Designing a minibinder against a universal stress protein

A phenylalanine on a short helix marks this site on the target, a universal stress protein from Pseudomonadota. Proline-bearing loops flank it, and a neighbouring helix offers both hydrophobic and acidic side chains.

The target sequence is MYKKILVAVDISEADVTQLALDAAVALAKVAQDAQLRLINVQPLVPVAFIDYIPPNFDEEMREATEKDLAGLRGKISYPAERVSSIVRFGAVYPEVLAEAEEWDADLIVVGSHRPTMATYLLGSNAKTIVRHAKCSVLVVRK

The starting minibinder, 87 residues long, is QISYLSDEKYKKAKKAFKKFLKKDKDFEDNLKEFPNFLKSAARRAKKGELSSESAEFIKELFYIYKEVVGDDDEFDELSKLLKELKQ

Predicted complex (target, then binder):
């Protein structure tokens, strides 16, 4: 039974994100008291441009991402008091792995887009999480 | 239209980006990092979630990307997103 399920969401990939959320909710319902946390990792401004960034750019990006996560949380058929979300900035896999460890997740749920490759191959993103995670990982394929 | 970067700053940013790409070890990761950033920010701008200033900054970075990197698979997706952004 999984009690703390971390779901990596990619707001630009609505279909894969929905498949991952549906799987996470289904597993959470088995335990009855499981907690879900949605994580989105936003990329940083490339170092080459850090001196040219508009003053409020980071705040605008954070607020926009928080609004998107609030929208996803509003669509989840699971008790709202057991659903949380977090925005992190950096590279996807290091930040997902760090959050899983800091939050003490017992499952990471990630989506994968590569249906046209060999069915036994993982995309580079999911492969890195599977290799380095200290908890179980569920890869949901489209 | 009013650009966010002055002509001088635009040229400096382009030179900084060219120098950044010439770094050896991290070149391919750095190249992937930039289009991913642009896609994320362009989608926010399309939804009206960025100020005019920030949206113009993103368009200027796109032009720098095109001038320095040229056409690739990432460029086609970026072009589509940026066309949907502008009137």
């Amino acid at each position: 039974m999984y009690k703390k399920i971390l779901v990596a969401v990619d707001i630009s990939e609505a279909d894969v994100t929905q498949l991952a959320l549906d799987a996470a909710v289904a597993l959470a319902k088995v335990a009855q008291d499981a907690q879900l946390r949605l994580i989105n990792v936003q990329p940083l401004v490339p170092v080459a441009f850090i001196d040219y960034i508009p003053p409020n750019f980071d705040e605008e990006m954070r607020e926009a991402t928080e609004k998107d996560l609030a929208g996803l949380r509003g669509k989840i058929s699971y008790p709202a008091e057991r659903v949380s979300s977090i925005v992190r900035f950096g590279a996807v896999y290091p930040e997902v792995l760090a959050e899983a460890e800091e939050w003490d997740a017992d499952l990471i749920v990630v989506g994968s887009h590569r249906p046209t490759m060999a069915t036994y191959l993982l995309g580079s993103n999911a492969k890195t999480i599977v290799r380095h995670a200290k908890c179980s990982v569920l890869v949901v394929r489209k | 239209q009013i650009s966010y970067l002055s002509d001088e700053k635009y040229k400096k940013a382009k030179k900084a980006f060219k120098k950044f790409l010439k770094k050896d070890k991290d070149f391919e990761d750095n190249l992937k990092e930039f289009p991913n950033f642009l896609k994320s920010a362009a989608r926010r701008a399309k939804k009206g979630e960025l100020s005019s200033e920030s949206a113009e900054f993103i368009k200027e970075l796109f032009y720098i990307y095109k001038e320095v990197v040229g056409d690739d698979d990432e460029f086609d997706e970026l072009s589509k997103l940026l066309k949907e952004l502008k009137q």

Every structure here, and every verdict on binding, comes from computation rather than measurement.

At the outset, binder helix 1 lies against target A48, F49 and Y52. Helix 2 reaches from the target loop around P43 to D68, and helix 3 covers target F49, F57 and the loop between them. Both chains have an F57, so keep the two apart. Each step makes substitutions in the template, meaning the best binder design so far.

1. Suppose S54F were present in helix 3: would the design become a poorer binder? Yes, a far poorer one by prediction. Binder S54 rests against target F57 and hydrogen-bonds to target E60, whereas the variant cannot be placed on the target with confidence. Phenylalanine has no hydroxyl and is probably too bulky here. The template keeps its serine.

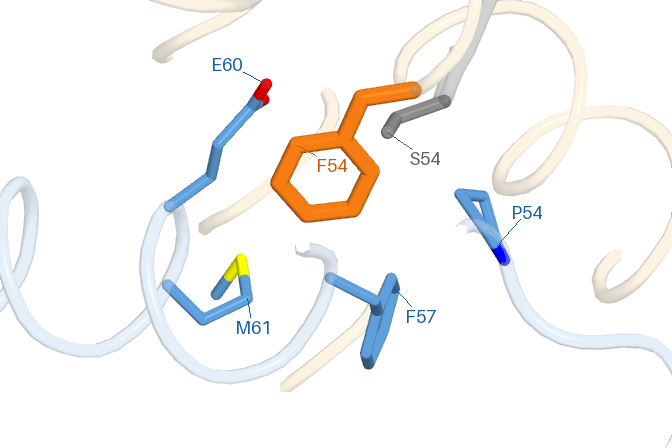
S54F is shown with target P54, F57, E60 and M61, with the old side chain gray, the new one orange and target residues blue. These views use one predicted model apiece and draw its polar contacts as dashes; some don't hold up in repeat predictions, and the text doesn't count them.

2. Would the S51V variant be preferred over the template for engaging the target? No, neither is predicted to bind better. In the loop before helix 3, S51 hydrogen-bonds to target E60 through both backbone and side chain. Valine keeps the backbone bond and leans against E60, suggesting that the hydroxyl is dispensable. The template is unchanged.

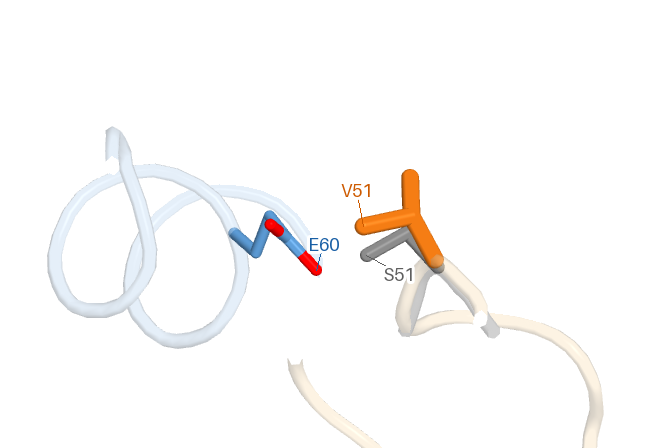
S51V is shown beside target E60.

3. Does Y4S+K12E+F37M+S51F raise, lower or preserve binding? It lowers predicted binding. In helix 2, F37 spans target P43, V45, P46 and F57, but methionine reaches only P43. Binder position 4 lets go of target P54, position 12 loses its faint touch on Y52, and F51 retains the backbone bond to E60. Lost aromatic packing is a plausible cause, though no substitution is isolated. The template stays.

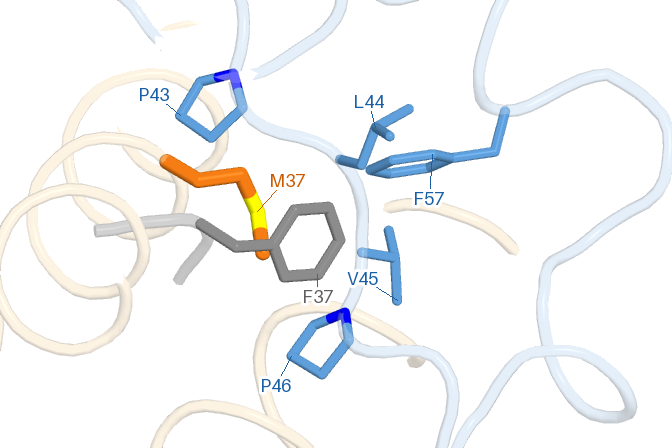
F37M is shown with target P43, L44, V45, P46 and F57.

4. True or false: A13M+F34W+S40Y+L50N binds less tightly than the template? True, as modelled. In helix 2, S40 bonds to target Q42 and touches P43; tyrosine instead reaches I11, M61, A64, T65 and D68. Binder W34 trades target F49 for P43, N50 only grazes E60, and M13 keeps the alanine's partners. The binder shifts, and its N-terminal loop leaves target Y52 and P54, which may outweigh the new hydrogen bonds. Nothing is carried forward.

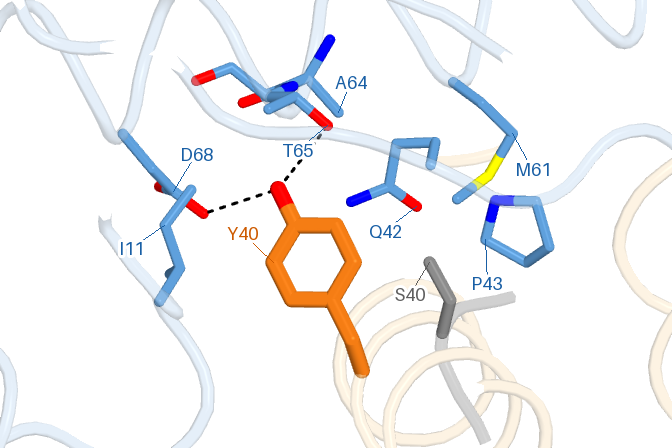
S40Y is shown with target I11, Q42, P43, M61, A64, T65 and D68.

5. Is A16L tolerated without loss of affinity? Yes, with predicted affinity about unchanged. A16 in helix 1 hardly reaches target A48, while leucine settles against it. The added contact apparently counts for little, and the template retains alanine.

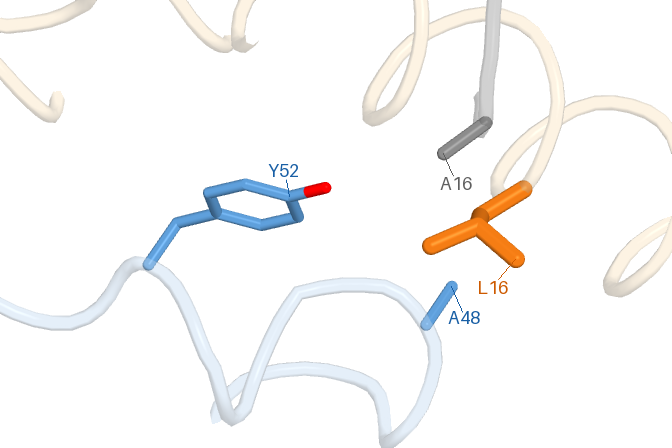
A16L is shown near target A48 and Y52.

6. Suppose Y4I+K12M+F34W+L50Q were present: would binding suffer? Yes, severely, according to the prediction. Binder I4 loses target P54, M12 finds no lasting partner, and Q50 merely brushes E60, where leucine packs. W34 in helix 2 moves from target P46 and F49 to P43, V45 and P46, and the pose shifts. Step 4 also combines this tryptophan with a polar residue at 50, so both are suspect, but neither is tested alone. The template stands.

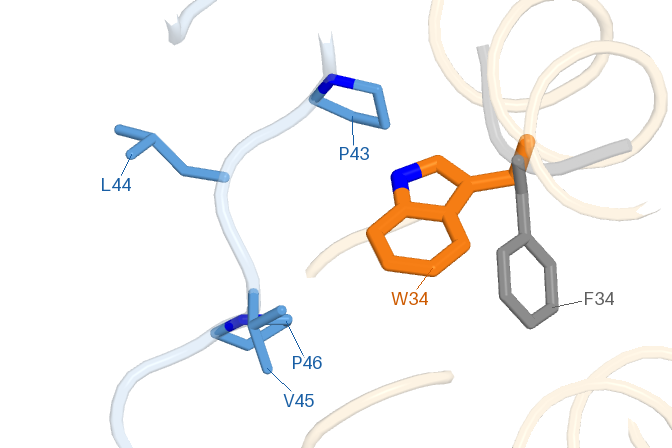
F34W is shown with target P43, L44, V45 and P46, with the old binder laid onto the new pose.

7. Would R44Y be preferred over the template? Yes, it is predicted to bind better. R44 in helix 2 lies along target M61, A64 and T65, hydrogen-bonding to T65 and forming a salt bridge with D68. Tyrosine keeps that packing, extends it to D68, and hydrogen-bonds to both T65 and D68. A rigid ring with a polar tip seems to suit this partly hydrophobic surface. Nearby, binder E49 gains a salt bridge with target K67. R44Y enters the template.

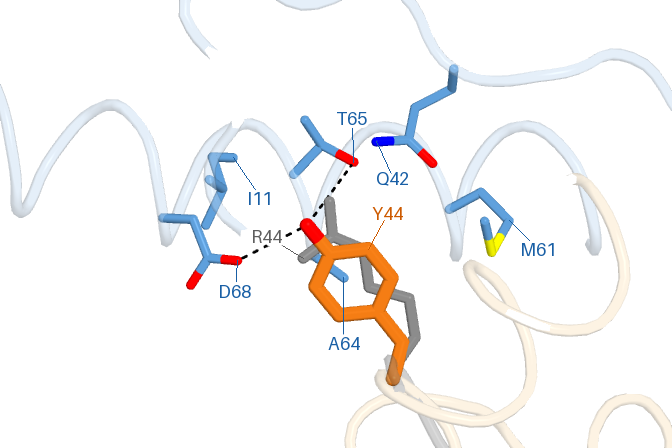
R44Y is shown with target residues including M61, A64, T65 and D68.

8. Does N36A raise, lower or preserve binding? It preserves computed binding. Asparagine and alanine alike only skim target P43 from helix 2, so the amide appears to contribute little. The template keeps N36.

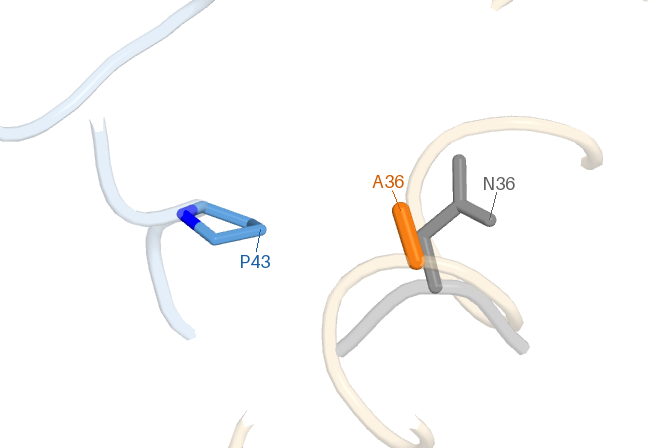
N36A is shown beside target P43.

9. True or false: K9R+P35A binds less tightly than the template? False; it is expected to bind more tightly. In helix 1, arginine keeps the lysine's contact with target Y52 and adds a hydrogen bond to the backbone of D51, while binder K12 also settles onto Y52. Position 35 has no lasting target contact either way, but replacing proline could steady helix 2. Either substitution may be responsible, and both join the template.

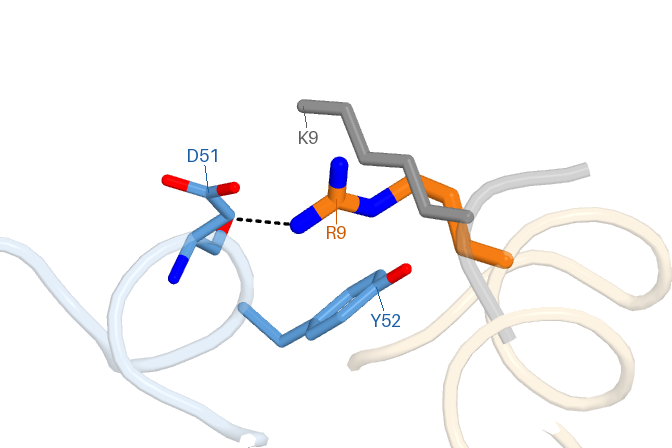
K9R is shown with target D51 and Y52.

10. Is A13F+R43F tolerated without loss of affinity? No, predicted affinity falls. F13 in helix 1 still touches target Y52, and F43 in helix 2 adds target I11 to the arginine's contact with S12. However, the hydrogen bonds from binder R9 to target D51 and from binder Y44 to target T65 disappear. The larger rings may displace useful neighbours. Neither is kept.

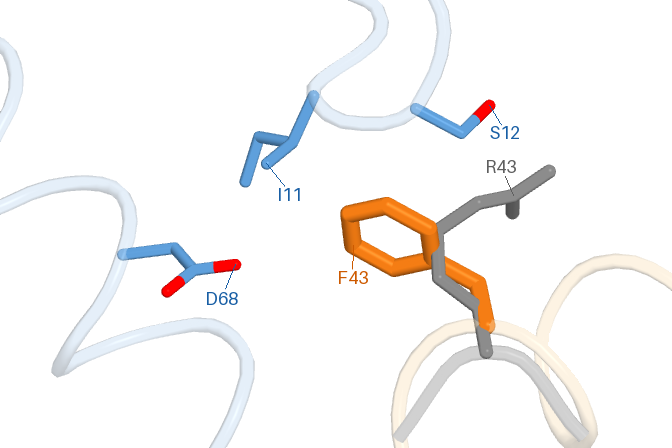
R43F is shown with target I11, S12 and D68.

11. Suppose K12E were present on its own: would this be a poorer binder? No, it is modelled as about equally good. Both side chains lie against target Y52 from helix 1, suggesting that their aliphatic stems matter more than their charge. The template does not change.

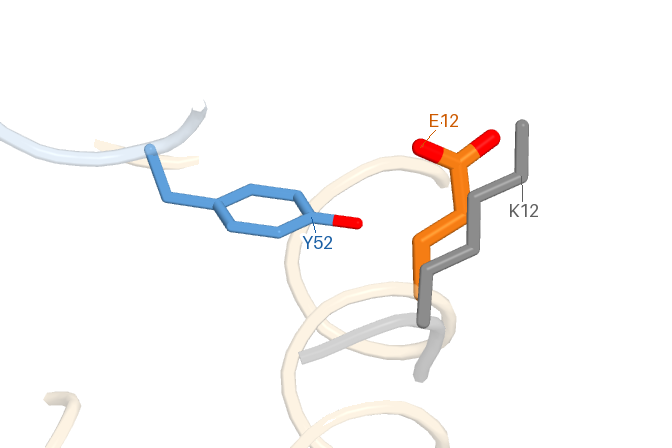
K12E is shown beside target Y52.

12. Would K12E+A13F+S54N+D71E be preferred for engaging the target? No, the template is predicted to bind better and is retained. Binder N54 keeps target F57 and the bond to E60 while adding P54; E12 stays on Y52, and position 71 remains out of contact. Binder F13 gains target F49 as binder L61 loses it. Crowding at 13 or 54 would fit the earlier steps, but their effects cannot be separated here.

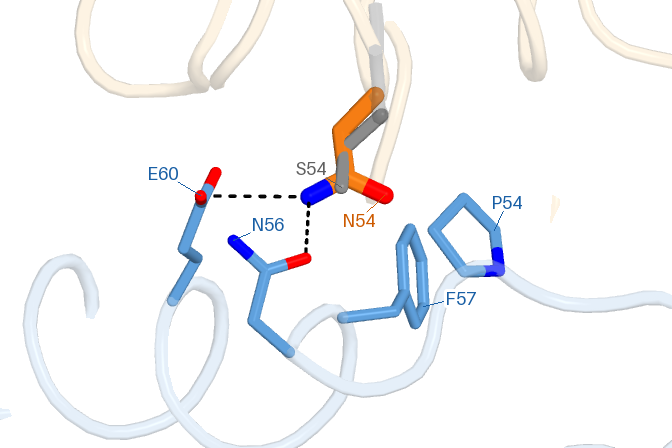
S54N is shown with target P54, N56, F57 and E60.

13. Does F37Y raise, lower or preserve binding? It lowers modelled binding. Tyrosine keeps the phenylalanine's partners, target P43, V45, P46 and F57, and even adds L44, so the contacts do not explain the loss. Perhaps the hydroxyl, which finds no hydrogen bond on the target, is costly to bury in this hydrophobic patch. F37 stays.

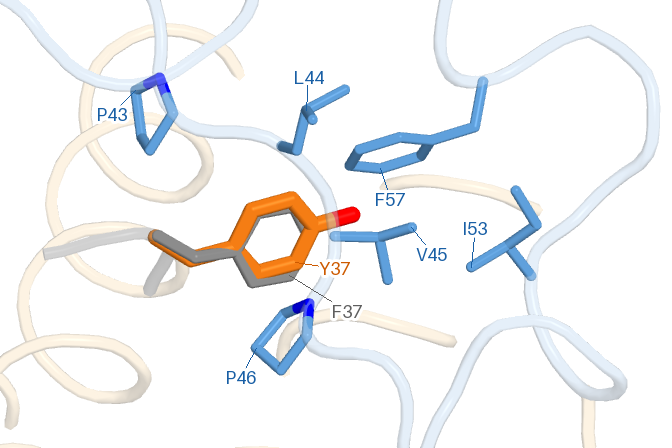
F37Y is shown with target P43, L44, V45, P46, I53 and F57.

14. True or false: A16I+A41L binds less tightly than the template? True, and the predicted loss is large. I16 presses on target A48, F49 and Y52, where alanine makes only glancing contact. L41 in helix 2 reaches beyond target M61 to F57, while binder F37 loses that same F57 and binder Y44 stops packing against D68. Since leucine is tolerated at 16, crowding at 41 seems the likelier cause, although isoleucine may behave differently. Both alanines remain.

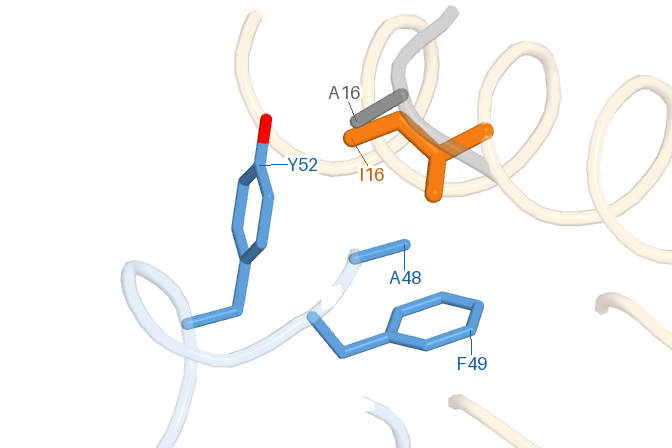
A16I is shown with target A48, F49 and Y52.

15. Is K12E+L31K+L38Y+E49D tolerated without loss of affinity? Yes, and predicted affinity even improves. In the loop after helix 2, D49 touches target A64 and forms a salt bridge with K67, just as glutamate does. Binder E12 stays on target Y52, and positions 31 and 38 in helix 2 have no persistent target contact before or after. The contacts leave the gain unexplained, and K12E alone is neutral in step 11. All four substitutions enter the template.

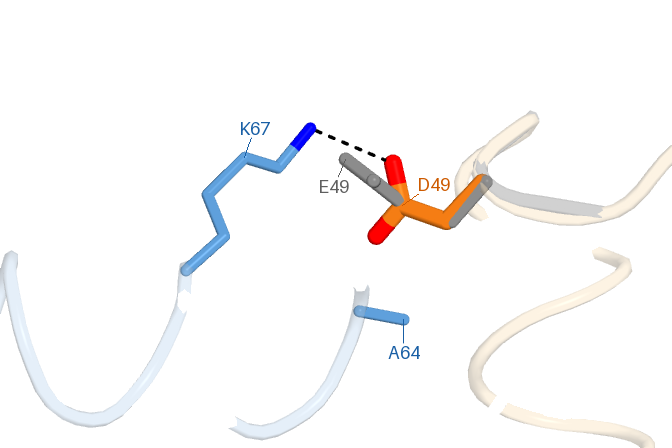
E49D is shown with target A64 and K67.

16. Suppose N36L+K47M were present in helix 2: would binding weaken? No, it is computed to stay about the same. Position 36 still only skims target P43. Methionine gives up the salt bridge from binder K47 to target D68, perhaps cheaply because binder R43 and Y44 also engage that aspartate. The template is left as it is.

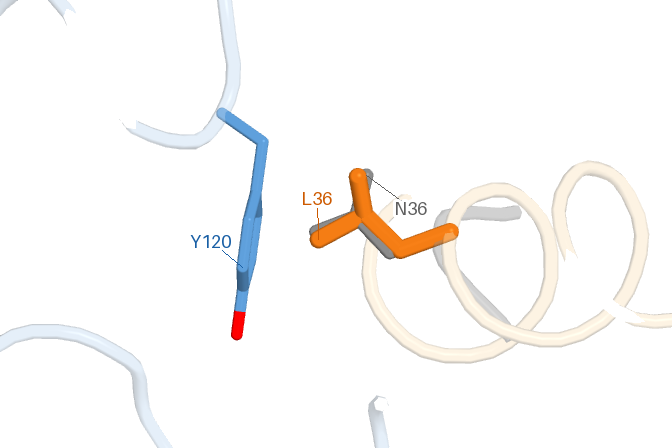
N36L is shown with target Y120.

17. Would F20I+R43E be preferred over the template? No, the template has better predicted binding and stays. F20 in helix 1 covers target P46, V47 and A48, and isoleucine misses P46. Binder R43 now touches target I11 and S12 and pairs with D68, all of which glutamate abandons. Reduced packing and an acid near target D68 could each contribute.

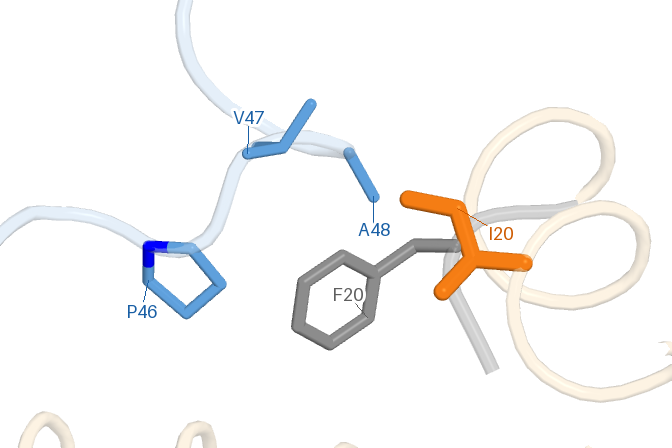
F20I is shown with target P46, V47 and A48.

18. Does Y44W+F57H raise, lower or preserve binding? It sharply lowers predicted binding. W44 still bonds to target D68, but loses the packing there and the hydrogen bond to T65. In helix 3, binder F57 covers target Y52, I53 and P54; histidine gains a bond to the Y52 backbone but drops I53. Binder Y4 and R9 lose contacts with that loop too. Both patches probably fit less well, and neither substitution is adopted.

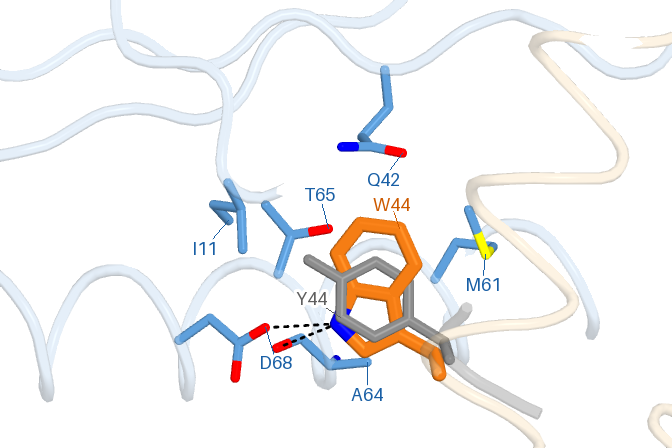
Y44W is shown with target residues including M61, A64, T65 and D68.

19. True or false: A13V binds less tightly than the template? False; modelled binding is roughly equal. Valine meets target F49 and Y52 from helix 1 just as alanine does, so there seems to be room for modest growth, without any reward. The template keeps A13.

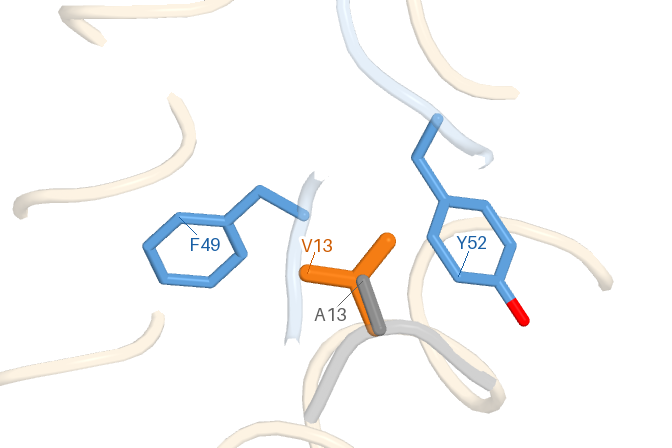
A13V is shown with target F49 and Y52.

The best design overall comes from step 15. It carries K9R+K12E+L31K+P35A+L38Y+R44Y+E49D and is predicted to bind far better than the starting design, with a confidently modelled interface.

Its sequence is QISYLSDERYKEAKKAFKKFLKKDKDFEDNKKEFANFYKSAARYAKKGDLSSESAEFIKELFYIYKEVVGDDDEFDELSKLLKELKQ

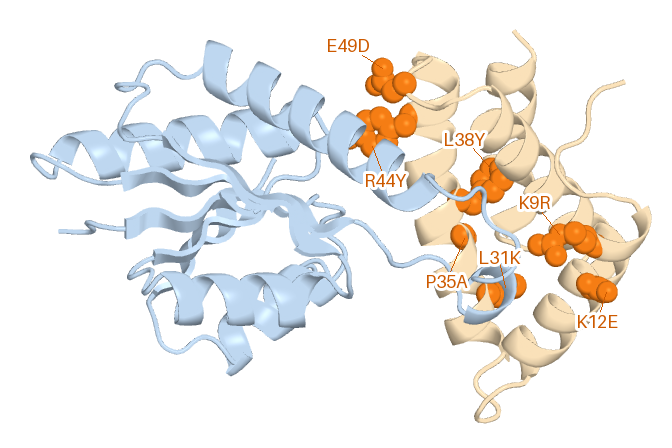
The whole final complex is shown with the target pale blue, the binder pale orange and the side chains that differ from the start as orange spheres.

What, then, does this target want from a binder? The predictions favor aromatic cover for its hydrophobic stretch from P43 to F57, supplied by binder F17, F20, F34, F37 and F57. The evidence is clearest at 37, where even an added hydroxyl is unfavorable. Against target T65 and D68 they favor tyrosine at 44, supported by arginine at 43 and an acid at 49 facing target K67. Arginine at 9 reaches the target's D51 backbone, though its benefit is seen only together with P35A.

The predictions also favor small residues where the chains come close: serine at binder 54 and, less certainly, serine at 40, alanine at 41, and alanine or valine at 13. Positions 12, 36 and 51 allow some variety. They argue against bulk in the close-fitting positions, an acid at 43, and tryptophan at 34 combined with a polar residue at 50. A larger side chain may touch more of the target and still lower predicted binding.